# Design review: an antibody Fv against a DUF4844 protein

The target is a DUF4844 domain-containing protein from Mucilaginibacter sp.

Target sequence: MKSLFTLMFIAVMTTVCAQEQSTMKVNPDARQKLSQFIQQSKFDGEPNTSFNGLSNPKLKPQLNALLNLAAKDFLATVSMHPTEKKFQDNIKKGLDRFNTYADELDTEDKERICHYFEELMDCVGLQSSNGLLNKWI

Starting Fv, with heavy (HC) and light (LC) chains each numbered sequentially: VH: QVKLVESGGGVVQPGRSLRLSCEASGFTIGFYGSHWVRQAPGKGLEWVAVIRLSGSNKYYADSVKGRFTISRDNSKNTVFMQMDSLRAEDTAVYYCHRGRPDILTGKNYWGQGTLVTVSS VL: DIQMTQSPSTLSASVGDRVTITCRASQSIYLALAWYQQKAGKAPKLLIYKGFKLESGVPSRFSGSGSETDFTLTISSLQPDDVATYYCQQHVNYKLTFGQGTKVEIK

This is the structural model for those sequences.
């Protein structure tokens, strides 16, 4: 009984370790780009785009802070053995923070939020959110 | 009104080069990812390349890696594809396509295409 | 890469018939599937996105269903205007892939 659980536990641990051993190649300028993202004014209306500013402009400081917190999560991952999975976990956690505001976000707001996460992905060279953006929107 | 217009197609011999252009109007090209998708005569759609929002992140189909280069000039609101070492199998209509693979919400635009014919 | 297997390759039906086209992904793509209609000499036109959501201006006889790996496009009552080739496309990552296409014809 204990030998079977020990063998199964070792097998699971080995599989998890193998899956998480791959370090992702991060863009050399990722930290600079993430810092610039944090300093950038967000949720302004953008000419020649679908985004004319937030449907509720009073939320701008709160939503800006949530994006900057996501960028700080990315910065931490860049410093601590980055993997695609860790960045995707950062995306999920970051998107979950916006769920508190779900009733105050229209489709254009949600599209812009997802687009900011694509900007974060480009900062580090993450090729895919593994469907997280499309699932959330 | 959002519009994508491709140009630069033509008839060329194998081994030669062409440069395709895709000019956007009604939106800022660098705000979105831009794709090239091609369709050989009588065949299905084949993705060829993408340039991401940042412009430095570019990805290619294996069939064109090392021969095709996607680029963007934000001041001209235009995406380009330099096609070198052209082969007969590159004969296709080439579409410029604005899509968001992670957040496809119906704002999905295609140009009318430009024909590239590679023949002896 | 994510491979998209679409069937049938050709479908012939009468006006008013219910038509189904299937698409299978080689791995889970969640709901990240689009359906396109392409008429001869024209660019593809988006019909369905997010697996089931109808694009604005698309007739309600078109519907999409499925998730993960198995998806279906349905035309509830085929019309002459629906003669076209239909493609599925995954959009879970930036390296897009398409199904091989289904040509729909009227008998």
């Amino acid at each position: 009984m204990k030998s079977l659980f020990t063998l199964m536990f070792i097998a699971v641990m080995t599989t998890v370790c193998a899956q998480e051993q791959s370090t992702m190649k991060v863009n050399p300028d990722a930290r600079q780009k993430l810092s610039q993202f944090i300093q950038q004014s967000k949720f302004d209306g953008e000419p020649n785009t679908s985004f004319n500013g937030l449907s509720n402009p009073k939320l701008k400081p709160q939503l800006n802070a949530l994006l900057n917190l996501a960028a700080k999560d990315f910065l931490a991952t860049v410093s601590m053995h980055p993997t695609e999975k860790k960045f995707q976990d950062n995306i999920k956690k970051g998107l979950d923070r916006f769920n508190t505001y779900a009733d105050e976000l229209d489709t254009e707001d949600k599209e812009r939020i997802c687009h900011y996460f694509e900007e974060l992905m480009d900062c580090v060279g993450l090729q895919s959110s593994n469907g997280l953006l499309n699932k959330w929107i | 009104q959002v519009k994508l217009v491709e140009s630069g197609g033509g008839v060329v011999q194998p081994g030669r080069s062409l440069r395709l252009s895709c000019e956007a109007s009604g939106f800022t090209i660098g705000f979105y990812g831009s794709h090239w998708v091609r369709q050989a005569p009588g065949k299905g759609l084949e993705w060829v390349a993408v340039i991401r929002l940042s412009g430095s992140n570019k990805y290619y189909a294996d069939s064109v890696k090392g021969r095709f280069t996607i680029s963007r000039d934000n001041s001209k609101n235009t995406v380009f594809m330099q096609m070198d070492s052209l082969r007969a199998e590159d004969t296709a209509v080439y579409y410029c396509h604005r899509g968001r693979p992670d957040i496809l919400t119906g704002k999905n635009y295609w140009g009318q295409g430009t024909l590239v014919t590679v023949s002896s | 890469d994510i491979q998209m297997t679409q069937s049938p390759s050709t479908l012939s039906a009468s006006v008013g018939d219910r038509v189904t086209i299937t698409c299978r992904a080689s791995q889970s793509i969640y709901l990240a599937l689009a359906w396109y209609q392409q008429k001869a000499g024209k660019a593809p036109k988006l019909l369905i996105y997010k697996g089931f959501k109808l694009e604005s201006g698309v007739p309600s006889r078109f519907s999409g269903s499925g998730s993960e790996t198995d998806f279906t496009l349905t035309i509830s009552s085929l019309q002459p205007d629906d003669v076209a080739t239909y493609y599925c496309q995954q959009h879970v990552n930036y390296k897009l892939t398409f199904g091989q296409g289904t040509k729909v014809e009227i008998k």

All structures and binding changes here are computed by a model that assesses predicted interfaces; none is measured.

## The heavy-chain loops

The first design changes HC arginine 52 to threonine and HC leucine 53 to histidine. The arginine forms a salt bridge with target Asp122, while the leucine rests on target His115 and hydrogen-bonds to Asp122 through its backbone. Predicted binding is weaker, so the starting sequence remains the parent, the best design so far. HC Thr52 hydrogen-bonds to target Asp122, and HC His53 lies against target Glu119. Losing the salt bridge may be the cost, though neither mutation is tested alone.

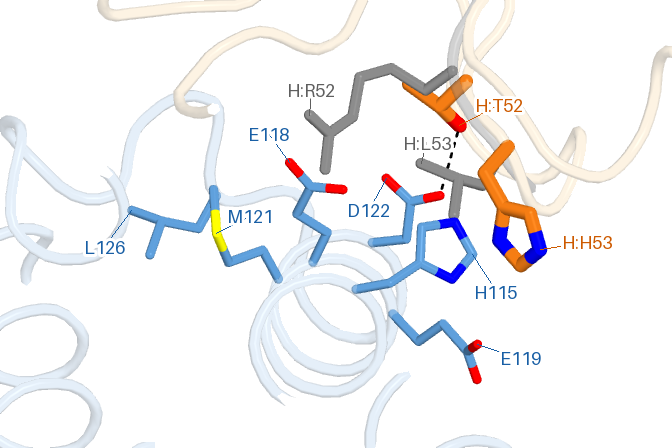
HC arginine 52 to threonine and leucine 53 to histidine, with old side chains gray, new ones orange, and target residues including His115, Glu119 and Asp122 blue. Here and below, any dashes link polar atoms that lie close in one sampled model; the discussion ignores those that don't recur across predictions.

Next come HC phenylalanine 31 to histidine and LC alanine 32 to glycine. The phenylalanine sits among target Glu46, Thr49, Arg112 and His115; the alanine only grazes target Asn134. Predicted affinity is much lower, and the model cannot place the Fv reliably. A smaller, more polar ring may fill that site poorly, but the glycine could also loosen its loop.

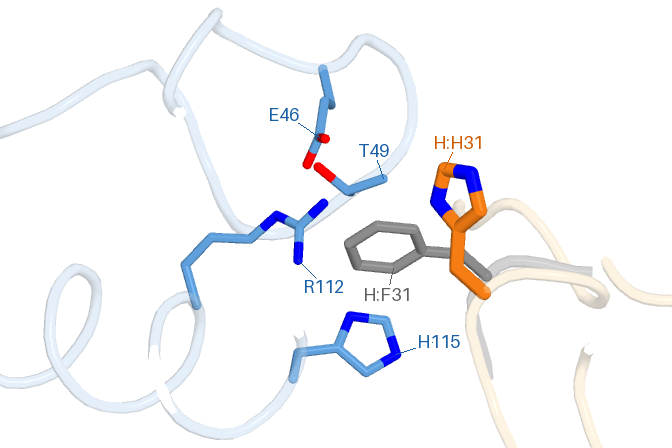
HC phenylalanine 31 to histidine, overlaid on the parent's pose beside target Glu46, Thr49, Arg112 and His115.

HC aspartate 102 to histidine replaces a residue that touches target Leu133 and lies near the like-charged target Glu118. The result is weaker predicted binding. The histidine hydrogen-bonds to Glu118, but LC Lys50 loses its bonds to the backbone of target Asn134 and Ile137, and HC Thr28 its bond to target Asn48. These losses may outweigh any relief from repulsion.

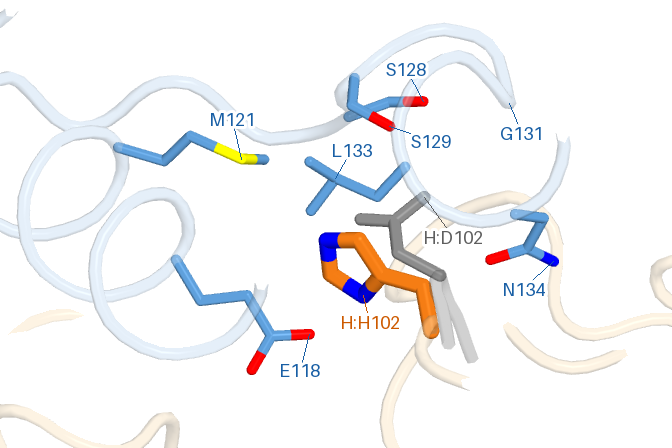
HC aspartate 102 to histidine, near target Glu118, Leu133 and Asn134.

HC threonine 105 to arginine alters a residue that lies against target Glu111 and hydrogen-bonds to it. Predicted affinity falls far below the parent's. No dependable pose emerges; arginine may simply be too long for this spot, despite its complementary charge.

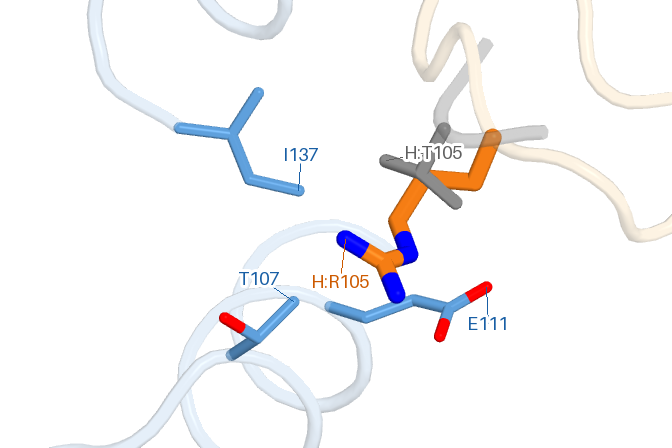
HC threonine 105 to arginine, with target Thr107, Glu111 and Ile137.

Another design changes HC asparagine 57 to tyrosine, replacing an amide that hydrogen-bonds to the backbone of target Asp122. Binding is predicted to be much weaker. The complex is too uncertain to read contacts from, but a bulky ring plausibly cannot reproduce that close polar contact.

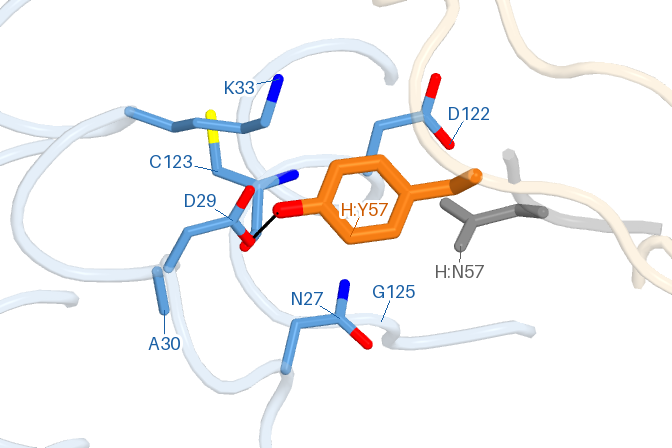
HC asparagine 57 to tyrosine, near target Asn27, Lys33 and Asp122.

HC serine 54 to arginine is paired with HC arginine 100 to tyrosine. The serine's backbone bonds to target Asp122, and the original arginine just brushes target Glu118. This design has lower predicted affinity. HC Tyr100 hydrogen-bonds to target His115, while HC Arg54 forms salt bridges with target Glu46 and Glu119 but approaches target Arg112. That repulsion, with backbone hydrogen bonds lost from HC Thr28, Phe31 and Leu53, may outweigh the gains.

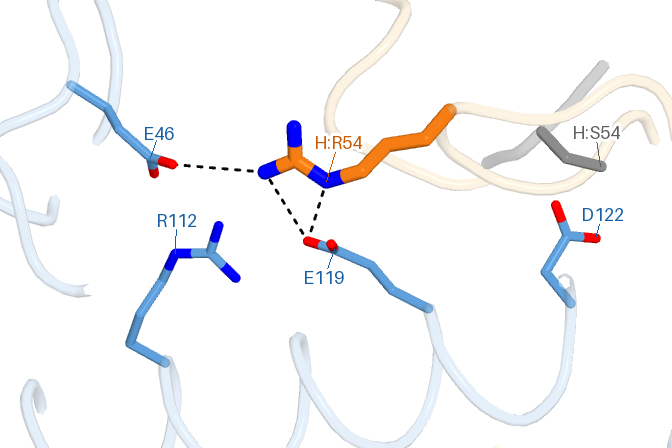
HC serine 54 to arginine, among target Glu46, Arg112, Glu119 and Asp122.

## CDR-L3 and the heavy-chain contacts

Still on the starting sequence, LC lysine 95 to proline changes a residue with no consistent target contact. Predicted binding is much stronger, and this design becomes the parent. The proline makes no steady contact either, yet the heavy chain shifts: HC Ser54 gains a hydrogen bond to target Asp122 as HC Leu53 loses its own, and HC Arg100 and Asp102 settle against target Glu118 and Met121, respectively. Proline is common here in kappa light chains and may stabilize CDR-L3, helping indirectly.

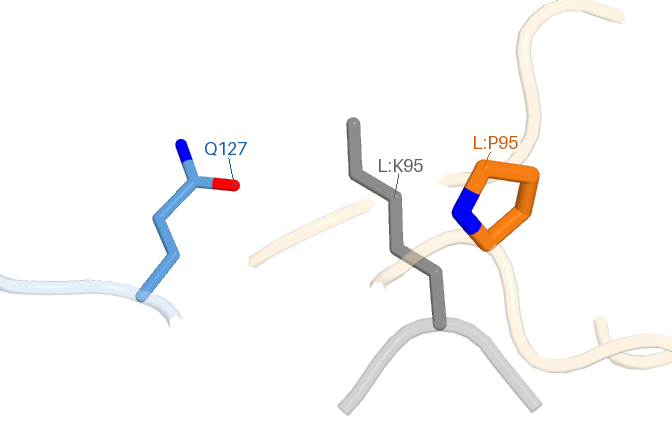
LC lysine 95 to proline, with target Gln127.

The following design combines HC phenylalanine 27 to lysine with HC asparagine 57 to phenylalanine. The original phenylalanine scarcely meets target Asn48, whereas the asparagine lies against target Asp122 and bonds to its backbone. Predicted affinity is lower, and the parent stays. HC Phe57 contacts target Gln127 instead, HC Leu53 leaves target His115, and HC Ser56 loses a hydrogen bond to target Lys33. Together with the tyrosine result, this suggests that rings at HC 57 disturb CDR-H2, although the lysine may contribute.

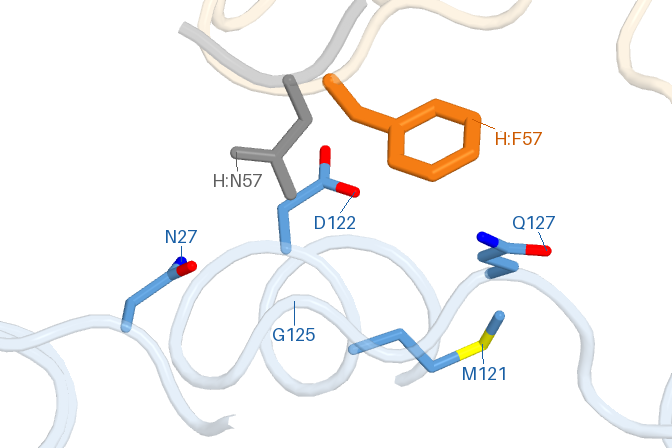
HC asparagine 57 to phenylalanine, near target Asn27, Asp122 and Gln127.

LC valine 92 to leucine lengthens a residue that touches target Asn130 and bonds through its backbone to target Ser128. Predicted binding strengthens, and the mutation is carried forward. Leucine keeps the same contacts, while HC Leu53 now reaches target Glu118. A snugger fit is possible, but the local contacts do not explain the gain.

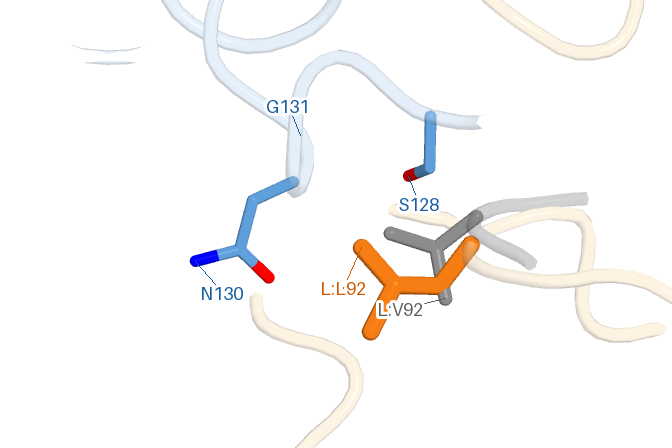
LC valine 92 to leucine, beside target Ser128, Asn130 and Gly131.

HC isoleucine 103 to phenylalanine comes with LC asparagine 93 to arginine. The isoleucine occupies a hydrophobic patch of target Cys114, Leu133 and Ile137; the asparagine hydrogen-bonds to target Ser128. Predicted affinity is higher, making this the new parent. HC Phe103 covers the same patch and extends to target Glu111, His115 and Glu118. LC Arg93 forms a salt bridge with target Glu84 and a hydrogen bond with target Asn130. Fuller packing, the new charge pair or both could be responsible.

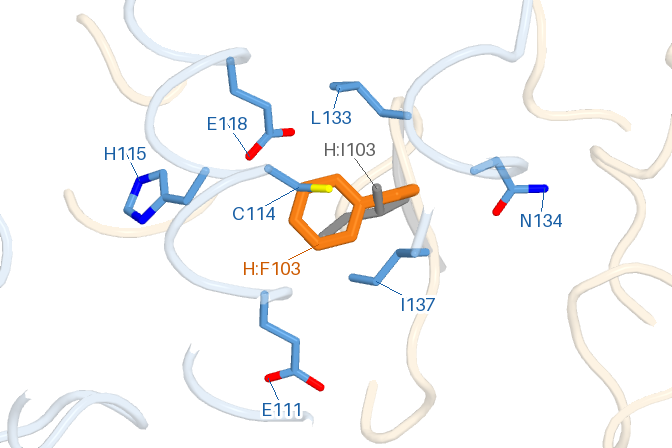
HC isoleucine 103 to phenylalanine, among target Glu111, Cys114, His115, Leu133 and Ile137.

A further design changes HC aspartate 102 to arginine and LC tyrosine 94 to proline. The aspartate now contacts target Glu118 and Met121 and shares a backbone hydrogen bond with target Asn134; the tyrosine leans on target Gln127. Much weaker binding is predicted, and the model finds no trustworthy arrangement. Arginine might crowd CDR-H3, or proline might distort CDR-L3 while removing an aromatic contact.

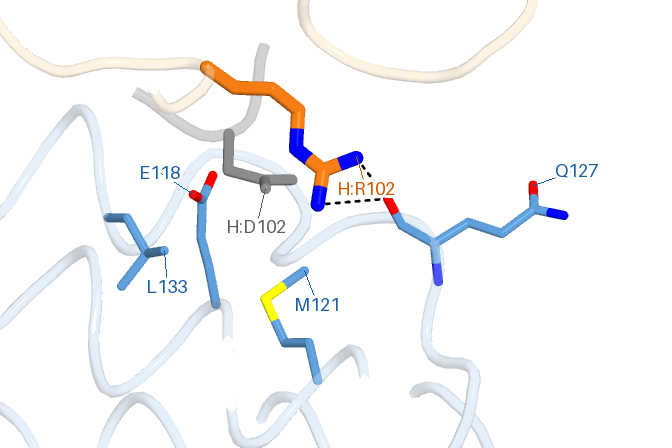
HC aspartate 102 to arginine, near target Glu118, Met121, Gln127 and Leu133.

## CDR-L1

LC tyrosine 30 to serine removes a ring that rests on target Asn130. Predicted affinity is essentially unchanged, and the parent is retained. The serine has no lasting contact with the target, suggesting that the ring contributes little in this parent.

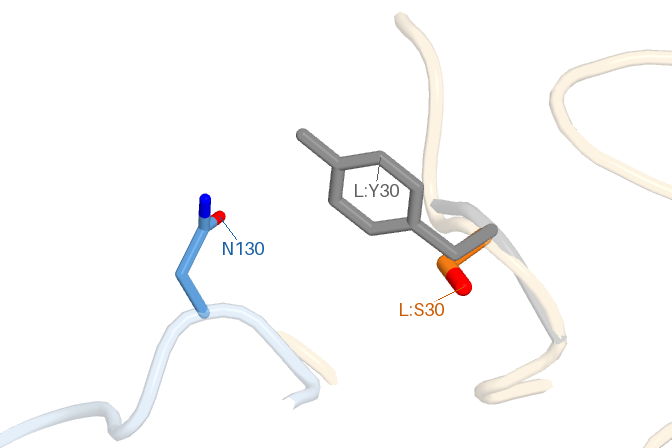
LC tyrosine 30 to serine, beside target Asn130.

## CDR-H2 and CDR-H3

HC serine 54 to tyrosine replaces a residue that hydrogen-bonds to target Asp122 through both side chain and backbone. Predicted binding holds about level, so serine stays. The tyrosine keeps the backbone bond and spreads over target Lys33, Glu119, Asp122 and Cys123. The side-chain bond disappears, as does that between HC Ser56 and target Lys33, so gains and losses may cancel.

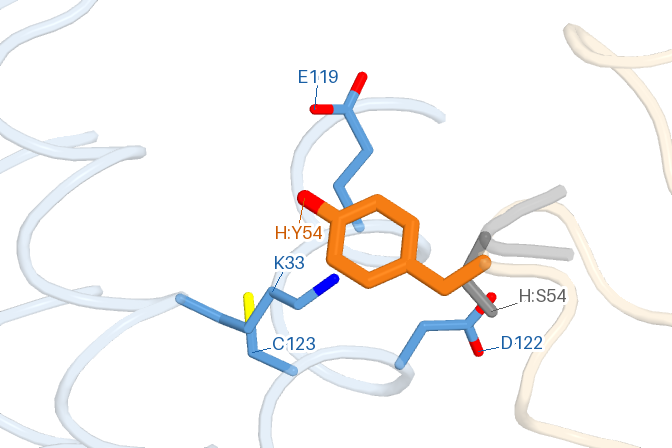
HC serine 54 to tyrosine, with target Lys33, Glu119, Asp122 and Cys123.

HC serine 54 to lysine is combined with HC aspartate 102 to glycine. In the parent, the serine bonds to target Asp122, and the aspartate meets target Glu118, Met121 and Asn134. Predicted affinity is far lower. HC Lys54 pairs with target Glu119 but, like arginine before it, comes close to target Arg112. HC Gly102 hardly reaches the target, and HC Phe103 loses contact with target His115. Charge repulsion and a more flexible CDR-H3 are both plausible causes.

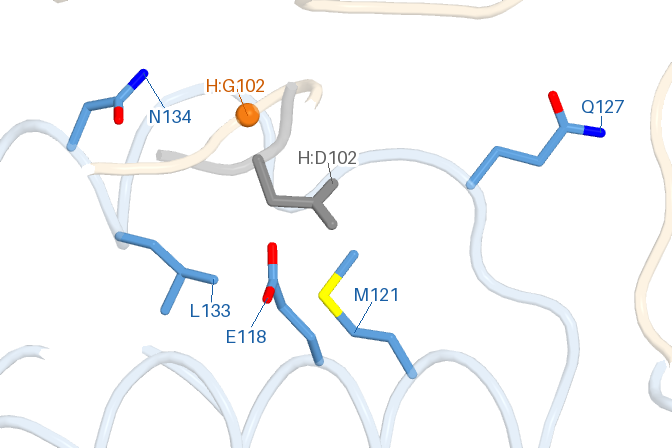
HC aspartate 102 to glycine, near target Glu118, Met121, Leu133 and Asn134.

## The whole interface

The best design carries LC valine 92 to leucine, LC asparagine 93 to arginine, LC lysine 95 to proline and HC isoleucine 103 to phenylalanine. Its predicted binding is much stronger than the starting design's, and its interface is modelled with confidence.

Final sequence: VH: QVKLVESGGGVVQPGRSLRLSCEASGFTIGFYGSHWVRQAPGKGLEWVAVIRLSGSNKYYADSVKGRFTISRDNSKNTVFMQMDSLRAEDTAVYYCHRGRPDFLTGKNYWGQGTLVTVSS VL: DIQMTQSPSTLSASVGDRVTITCRASQSIYLALAWYQQKAGKAPKLLIYKGFKLESGVPSRFSGSGSETDFTLTISSLQPDDVATYYCQQHLRYPLTFGQGTKVEIK

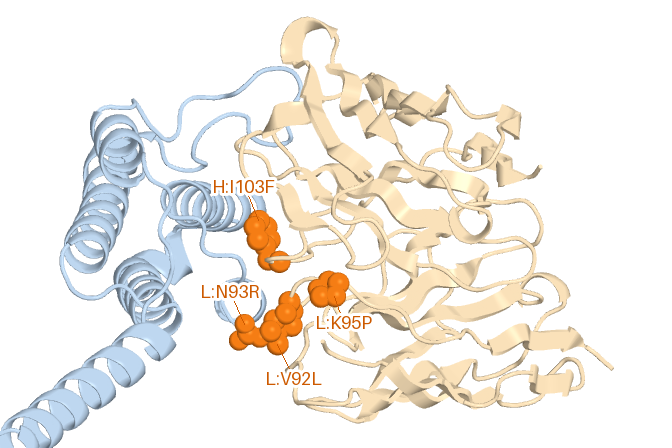
The final complex, with the target pale blue, the Fv pale orange and side chains that differ from the start as orange spheres.

The predictions favor aromatic packing against the target's helical face, with HC Phe31 beside target Arg112 and His115, and HC Phe103 over target Cys114, Leu133 and Ile137. They favor keeping HC Arg52 and the compact, polar HC Asn57 at target Asp122, and the small HC Thr105 at target Glu111. On the light chain, they favor proline at 95, probably for loop shape, leucine at 92, and arginine at 93 facing target Glu84. The preferences at HC 31, 52 and 103 and LC 93 rest on paired mutations.

Serine at LC 30 and tyrosine at HC 54 are tolerated. The predictions disfavor rings at HC 57 and every tested design that replaces HC Asp102, despite its acidic neighbor. Nearby target acids are not reason enough to add positive charge: each design with arginine or lysine at HC 54, 102 or 105 has lower predicted affinity.